# Exploring a nanobody's interface with RsfS

The target is ribosomal silencing factor RsfS from Clostridia.

Target sequence: MESNQNLAEEIGRLIDSKKGDDIVILDLRGISSVADYFVIASGNSDRQVVAIADHVEDELAKHGIYSKYKDGMKTGRWVVIDYHDILVHIFHKEERDYYNLERLWNDAKKIVLTVDSKGSIHYN

Starting nanobody, numbered sequentially along the chain: QVQLVESGGGLVQAGGSLRLSCAASGNIFGPATMGWYRQTPGSQRELVATIKLIAGVVAGNTNYVDSVKGRFTISGDNAKNTVYLQMSSLKPEDTAVYYCNLAIKKLDDGGSYDYWGQGTQVTVSS

The predicted pose of the binder on its target:
């Protein structure tokens, strides 16, 4: 992964490959010092949320990319994975609706990600 | 590891205004409550105002102790990781050391990480 945008997009593809829903990338550069990007997605069950998070970590580890911090794996309601400049948020769909992170970052460039059958990312 | 630094305290005459700042260093990953407490010698710390944060972003859910409602406003600046307490119509009884607090909810076990600033003195003269 040669840039943080490319890494965020690859994380989106990994989430999609595990049937994660409503995948959104928020570009926070110039807006916040918290991170360069948020990657936000939903799972339909706590087990799917955990499976998505495990998949992201396992695949990135094959490329020598390791998370700095992780929380939420025991409950599967909200998993956060810290990749330094990229924060990955995987929600159970009920928790996603309650917290609504996208609304809180009104000024962020919002990328709604669709992955086609060839793995290509399409922005909305 | 989060550190909190308060600033903006000082001496002001009754009826005056001050703006306190609390800058957070470090990452706030989940639901959190940030706020201000105050303490006079010989008393316990009293809650003054709180604001909710979600993943480091101000969510706008505020709460105030009755004695400051209408006079104090808590707000945040997400770009600076900073929460402010705008204090207006100050009274001598507002004199205290004001402490910033951050409580970050742990996602797996329902507990919290609590962080406190070192405090900033506010003195309101009559």
């Amino acid at each position: 992964m040669e840039s943080n945008q490319n890494l965020a997009e690859e994380i989106g593809r990994l989430i999609d490959s595990k049937k994660g829903d409503d995948i959104v990338i928020l570009d926070l550069r110039g807006i916040s010092s918290v991170a360069d990007y948020f990657v936000i997605a939903s799972g339909n069950s706590d087990r799917q949320v955990v499976a998505i998070a495990d998949h992201v970590e396992d695949e990135l580890a094959k490329h020598g990319i390791y998370s700095k911090y992780k929380d939420g794996m025991k409950t599967g309601r909200w998993v956060v994975i810290d990749y330094h400049d990229i924060l990955v948020h995987i929600f159970h769909k009920e928790e996603r609706d309650y917290y609504n992170l996208e609304r809180l970052w009104n000024d962020a460039k919002k990328i709604v990600l669709t992955v086609d059958s060839k793995g290509s990312i399409h922005y909305n | 590891q989060v550190q909190l630094v308060e600033s903006g305290g000082g001496l002001v005459q009754a009826g005056g205004s001050l703006r306190l700042s609390c800058a957070a260093s470090g990452n706030i990953f989940g639901p959190a409550t940030m706020g201000w407490y105050r303490q006079t010698p010989g008393s316990q710390r009293e809650l003054v105002a709180t604001i909710k944060l979600i993943a480091g972003v101000v969510a706008g859910n505020t709460n105030y102790v009755d004695s400051v409602k209408g006079r104090f406003t808590i707000s945040g600046d997400n770009a600076k990781n900073t929460v402010y307490l705008q204090m207006s119509s100050l009274k001598p009884e507002d004199t205290a050391v004001y402490y910033c607090n951050l409580a970050i909810k742990k996602l797996d076990d329902g507990g919290s990480y609590d962080y406190w600033g070192q405090g900033t003195q506010v003195t309101v003269s009559s």

All structures and outcomes here are computed predictions, not laboratory measurements.

## CDR3 and CDR2 at the target's strands

Round 1 makes Leu107→Lys and Asp108→His in the binder's CDR3 loop. Leu107 rests against target Asp71, Trp78 and Val80, while Asp108 hydrogen-bonds to the target backbone from Gly72 to Thr75. Would this pair make the binder better?

Prediction: Probably not; it looks far worse. The variant has no reliable bound position, so the starting design remains the incumbent, the best so far. Placing a charge against nonpolar side chains could hurt, as could disturbing the hydrogen bonds, but the effects cannot be separated.

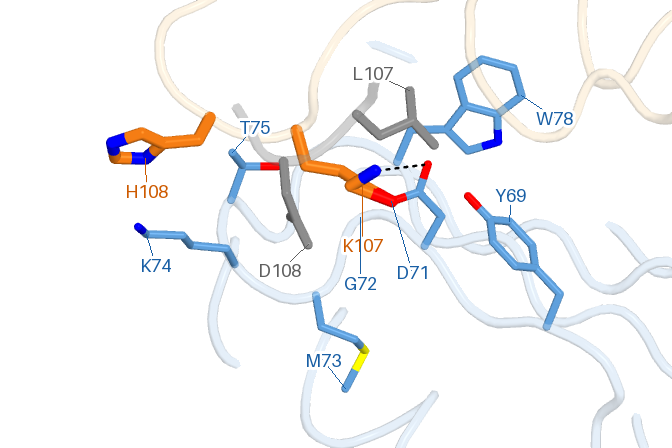
Leu107→Lys and Asp108→His near target Asp71, Lys74 and Trp78, with old side chains gray, new ones orange and target residues blue. Only one of the repeated predictions is pictured each time, with dashes for its possible hydrogen bonds; the text follows the consensus of the predictions, so the two can differ.

Round 2 tries Ala55→Gln in CDR2, where alanine touches target Phe38 and Leu101. Does binding go down?

Prediction: Yes, it goes down. Glutamine keeps Phe38 but trades Leu101 for target His89, and binder framework residue Asn78 loses contact with target Trp105. A polar amide may be a poor match for this largely hydrophobic patch. The incumbent stays.

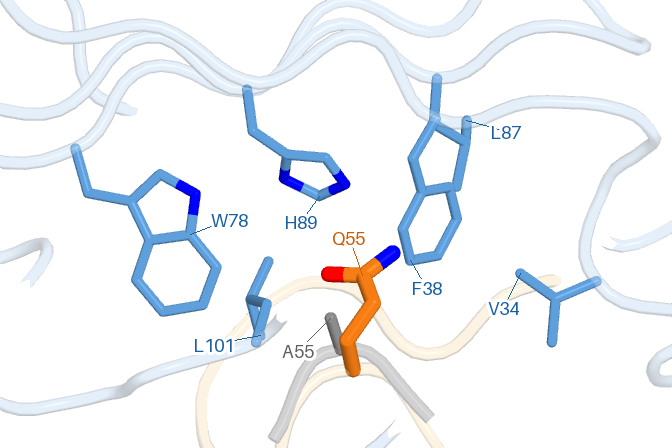
Ala55→Gln beside target Phe38, His89 and Leu101.

Round 3 makes Asp108→Arg. Besides bonding to the target's loop, the binder's aspartate lies close to another negative charge, target Asp71. Does reversing its charge improve affinity?

Prediction: No, affinity drops sharply. No dependable complex emerges, and the substitution is discarded. Fitting the loop's backbone may matter more than relieving repulsion, and arginine's long side chain donates hydrogen bonds where aspartate's accepts them.

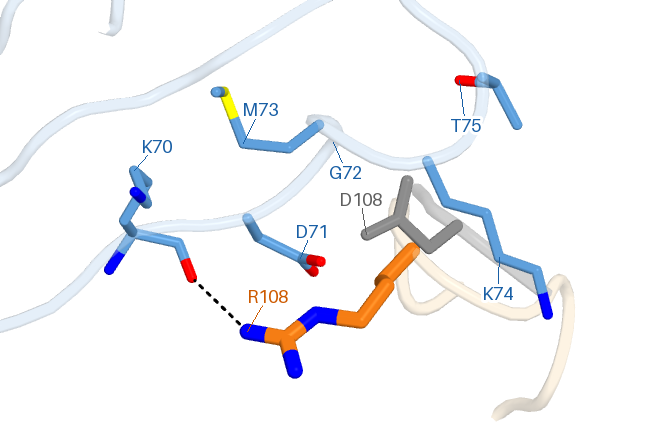
Asp108→Arg beside the target stretch from Lys70 to Thr75.

## CDR1 and the target's Gly72 loop

Round 4 pairs Phe29→Trp in CDR1 with Val58→Thr in CDR2. Phe29 lies against target Tyr69, Val80, Asp82 and Leu87, while Val58 only grazes target Leu104. Is this variant worth pursuing?

Prediction: Not for binding; it is about unchanged. Tryptophan retains only Val80, and threonine makes no lasting contact. The contacts do not explain why the lost packing costs so little. Neither substitution is kept.

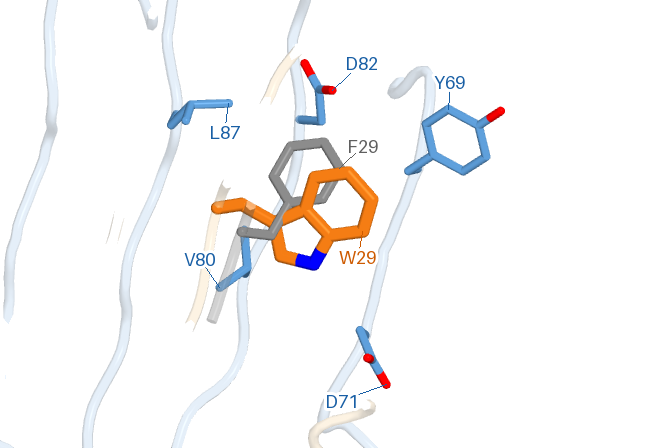
Phe29→Trp among target Tyr69, Val80, Asp82 and Leu87.

Round 5 tries Asp108→Phe, replacing the binder residue that nestles against target Gly72 and Lys74 and bonds to their backbone. Is this deleterious to binding?

Prediction: Yes, severely. The nanobody cannot be placed with confidence, and the incumbent stands. Phenylalanine removes the negative charge, but its bulky ring probably cannot replace a small hydrogen-bond acceptor.

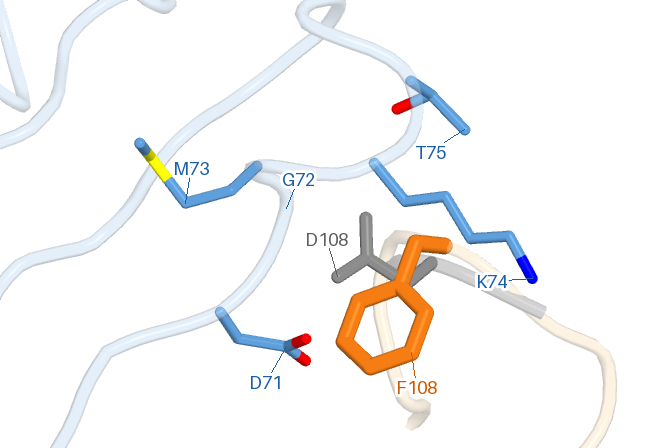
Asp108→Phe beside the target stretch from Asp71 to Thr75.

## Around target Leu104 and Asp82

Round 6 combines Val57→Gln in CDR2 with Asp109→Gly in CDR3. Val57 touches target Leu104 and Trp105, while Asp109 has no consistent partner. Would these substitutions make the binder better?

Prediction: Probably, yes, and the variant becomes the incumbent. Gln57 preserves valine's contacts and adds a hydrogen bond to the backbone of target Leu104. Gly109 brushes target Thr75, which gains a backbone hydrogen bond from binder Leu107, although binder Asn78 leaves target Trp105. Glutamine's reach or glycine's flexibility could be responsible; neither is tested alone.

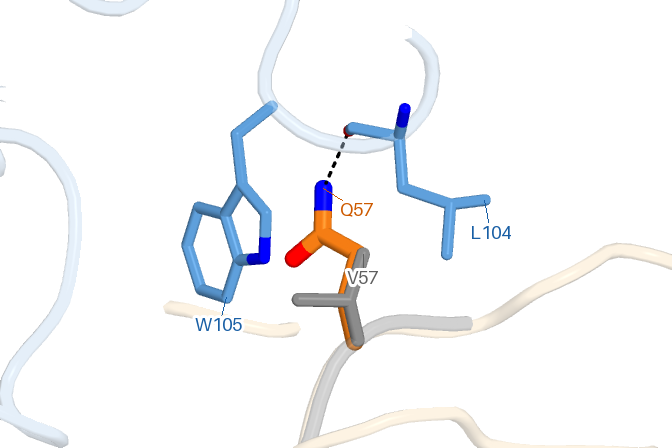
Val57→Gln beside target Leu104 and Trp105.

Round 7 makes Phe29→Tyr and Ala55→Gln in the binder. Phe29 contacts target Tyr69, Val80, Asp82 and Leu87, and Ala55 contacts target Phe38 and Leu101. Does binding go down?

Prediction: No, it goes up instead, and both substitutions join the incumbent. Tyr29 gives up Leu87 but keeps its other neighbours and hydrogen-bonds to Asp82. Gln55 again meets target Phe38 and His89. Since Ala55→Gln alone fares worse in round 2, tyrosine's hydroxyl is a plausible source of the gain, though the changed background leaves that uncertain.

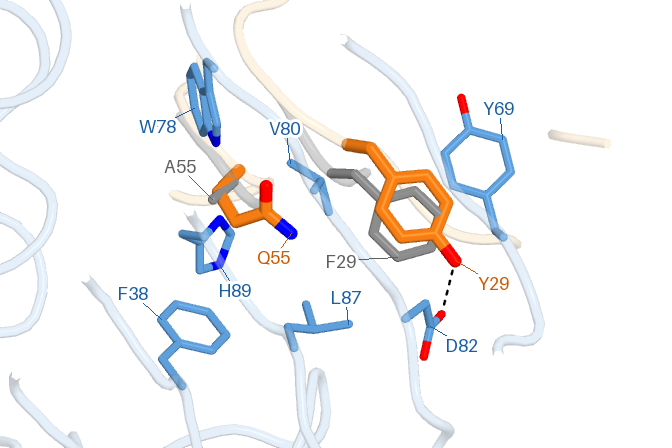
Phe29→Tyr and Ala55→Gln with target Phe38, Tyr69, Asp82 and His89.

## CDR1 and CDR3 around target Trp78

Round 8 introduces Gly30→Phe and Gly109→His. These binder glycines make only glancing contact with target Trp78 and Thr75, respectively. Do larger side chains improve affinity?

Prediction: No, affinity falls steeply. No convincing bound arrangement appears, so both glycines stay. Either site may lack room for a ring or need a backbone shape that glycine adopts easily.

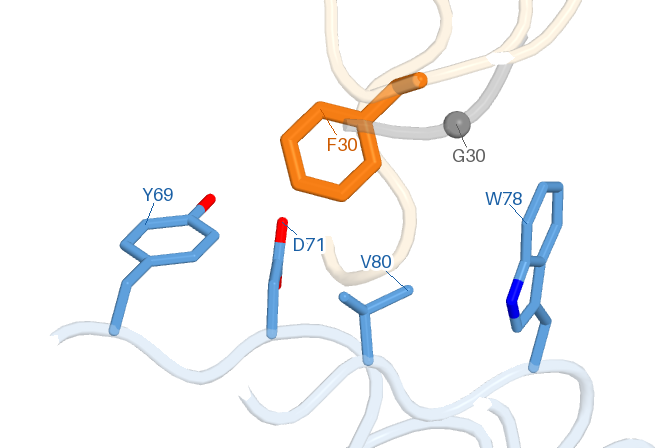
Gly30→Phe near target Tyr69, Asp71, Trp78 and Val80.

Round 9 pairs Pro31→Asn with Asp108→Ala. Binder Pro31 sits against target Trp78 and Tyr99, while binder Asp108 now makes backbone hydrogen bonds along target Asp71 to Lys74. Is this variant worth pursuing for binding?

Prediction: No, it binds far worse. Its position on the target is unresolved, and the incumbent holds. Alanine's side chain cannot hydrogen-bond, and asparagine lacks proline's rigid, nonpolar ring, so either loss might be to blame.

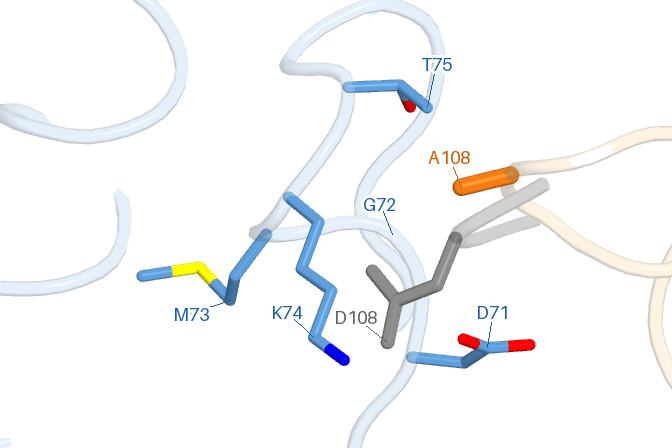
Asp108→Ala near target Asp71 to Thr75, with the variant laid onto the earlier design's pose.

Round 10 makes Tyr29→Gly and Gly109→Ser. Binder Tyr29 leans on target Tyr69 and Val80 and bonds to target Asp82, while binder Gly109 skims target Thr75. Is the pair deleterious to binding?

Prediction: Yes, strongly. The variant finds no trustworthy docking position and is dropped. Removing the ring presumably sacrifices both packing and a hydrogen bond, though serine may contribute too.

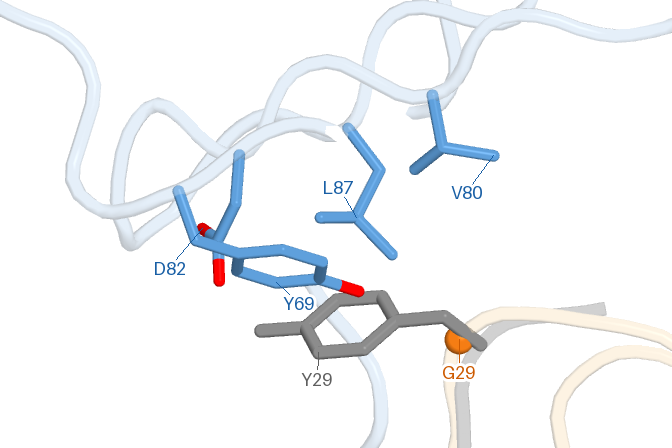
Tyr29→Gly among target Tyr69, Val80, Asp82 and Leu87.

Round 11 tries Asp108→Glu, lengthening the binder side chain by one carbon. The aspartate bonds to the backbone of target Gly72, Met73 and Lys74. Would glutamate make the binder better?

Prediction: Probably not; it looks worse. Glutamate stays near target Asp71 and keeps the Met73 and Lys74 bonds, but loses the one to Gly72. Binder Ile54 also parts from target Trp78. With charge unchanged, length seems to matter, and aspartate is retained.

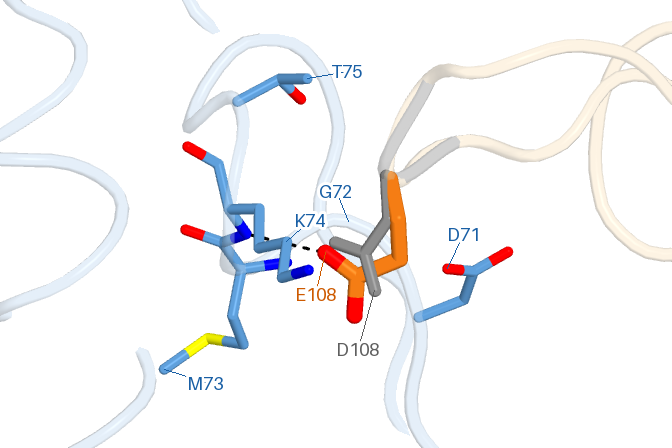
Asp108→Glu beside target Asp71, Gly72, Met73 and Lys74.

## CDR2 and the hydrophobic surface by the target's helix

Round 12 swaps isomers in the binder: Ile54→Leu and Leu107→Ile. Ile54 touches target Trp78, Tyr99 and Leu104. Leu107 touches target Asp71, Trp78 and Val80, with backbone hydrogen bonds to target Asp71 and Thr75. Does binding go down?

Prediction: Yes, it goes down, leaving the incumbent in place. Ile107 loses the Thr75 bond, yet binder Asp108 picks up bonds to that residue, and binder Leu54 and Gln55 both reach target Leu101. Altered branching may fit less comfortably, but the contacts offer no clear explanation.

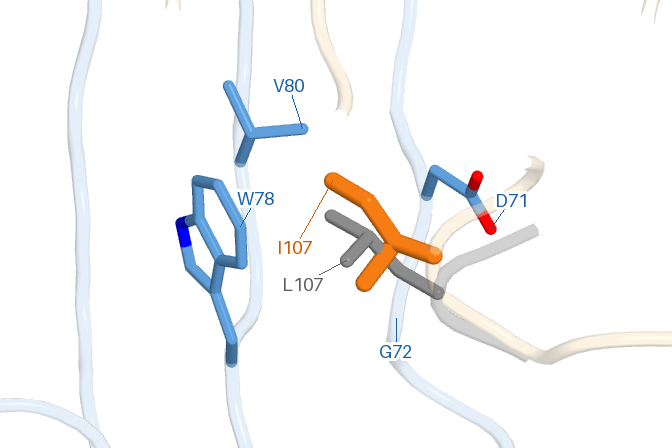
Leu107→Ile beside target Asp71, Gly72, Trp78 and Val80.

Round 13 tests Ile54→Thr alone, where the binder's isoleucine meets target Trp78 and the target's helical Tyr99 and Leu104. Does threonine improve affinity?

Prediction: No, affinity drops, and isoleucine stays. Threonine touches the same residues, so the difference probably lies in how well a smaller, more polar side chain covers their hydrophobic surfaces.

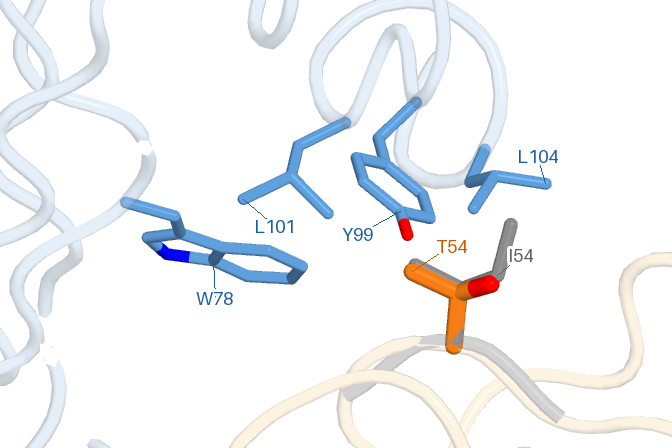
Ile54→Thr among target Trp78, Tyr99, Leu101 and Leu104.

Round 14 makes Gln55→Leu, replacing a binder glutamine that rests on target Phe38 and His89. Is this variant worth pursuing for binding?

Prediction: Yes, it binds better and becomes the incumbent. Leucine keeps both partners and adds target Trp78, Leu101 and Trp105. Binder Lys105 gains a hydrogen bond to target Tyr99, while binder Ile54 loses target Trp78. Leucine appears to suit this pocket by offering more bulk than alanine without glutamine's polarity.

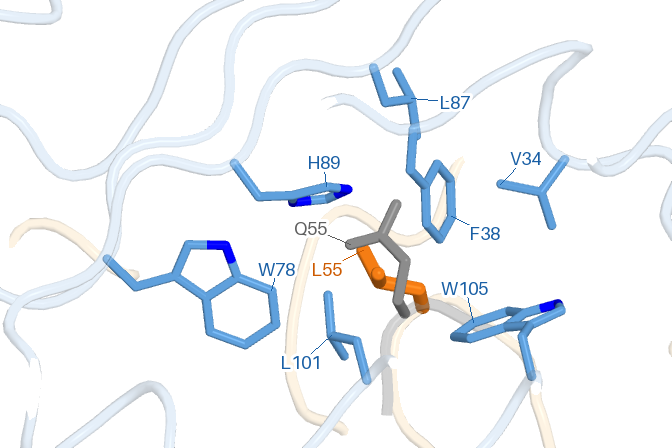
Gln55→Leu among target Phe38, Trp78, His89, Leu101 and Trp105.

Round 15 combines Gln57→Ile with Gly109→Ser. Binder Gln57 lies against target Leu104 and Trp105 and bonds to Leu104's backbone, while binder Gly109 lightly contacts target Thr75. Is the pair deleterious to binding?

Prediction: Yes, it is deleterious, and neither substitution is kept. Ile57 retains only Trp105, and Ser109 has no stable contact. Losing the hydrogen bond is a plausible cause, but serine's effect is not isolated.

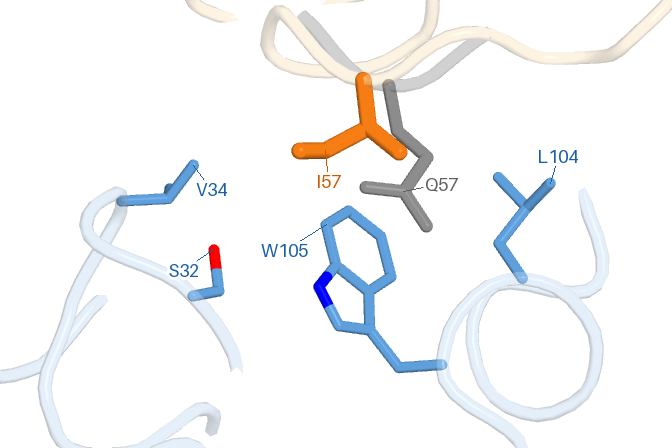
Gln57→Ile near target Val34, Leu104 and Trp105.

## The whole interface

The best design overall comes from round 14. It carries Phe29→Tyr, Ala55→Leu, Val57→Gln and Asp109→Gly, has a confidently modelled interface, and is predicted to bind far better than the start.

Final sequence: QVQLVESGGGLVQAGGSLRLSCAASGNIYGPATMGWYRQTPGSQRELVATIKLILGQVAGNTNYVDSVKGRFTISGDNAKNTVYLQMSSLKPEDTAVYYCNLAIKKLDGGGSYDYWGQGTQVTVSS

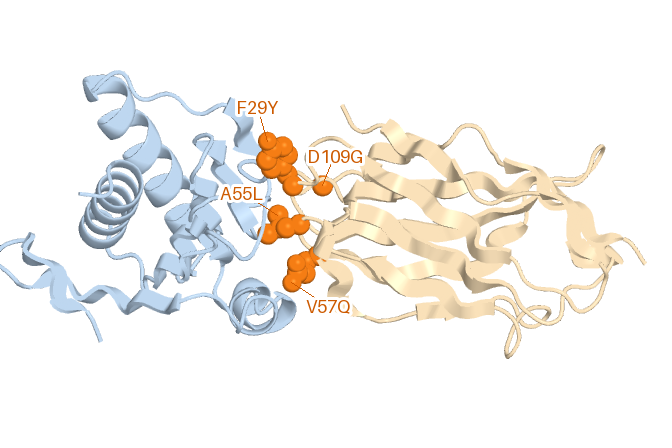
The final complex, with the target pale blue, the binder pale orange and side chains that differ from the start as orange spheres.

The predictions favor hydrophobic packing combined with closely fitted hydrogen bonds. In the binder's CDR2, that means leucine at 55 in the pocket around target Phe38, isoleucine at 54 against the helix, and glutamine at 57 reaching target Leu104's backbone. In CDR1, they favor tyrosine at 29 bonding to target Asp82, with Pro31 retained against target Trp78 and Tyr99. In CDR3, Leu107 covers target Trp78 and Val80, Lys105 bonds to target Tyr99, and a short aspartate at 108 grips the target's loop despite the nearby like charge.

The clearest things to avoid are arginine, phenylalanine or even glutamate at binder position 108, and polar side chains at 54 or 55. With less certainty, because those substitutions come in pairs, the predictions also favor keeping the ring at 29, the amide at 57, the leucine at 107 and the glycines at 30 and 109.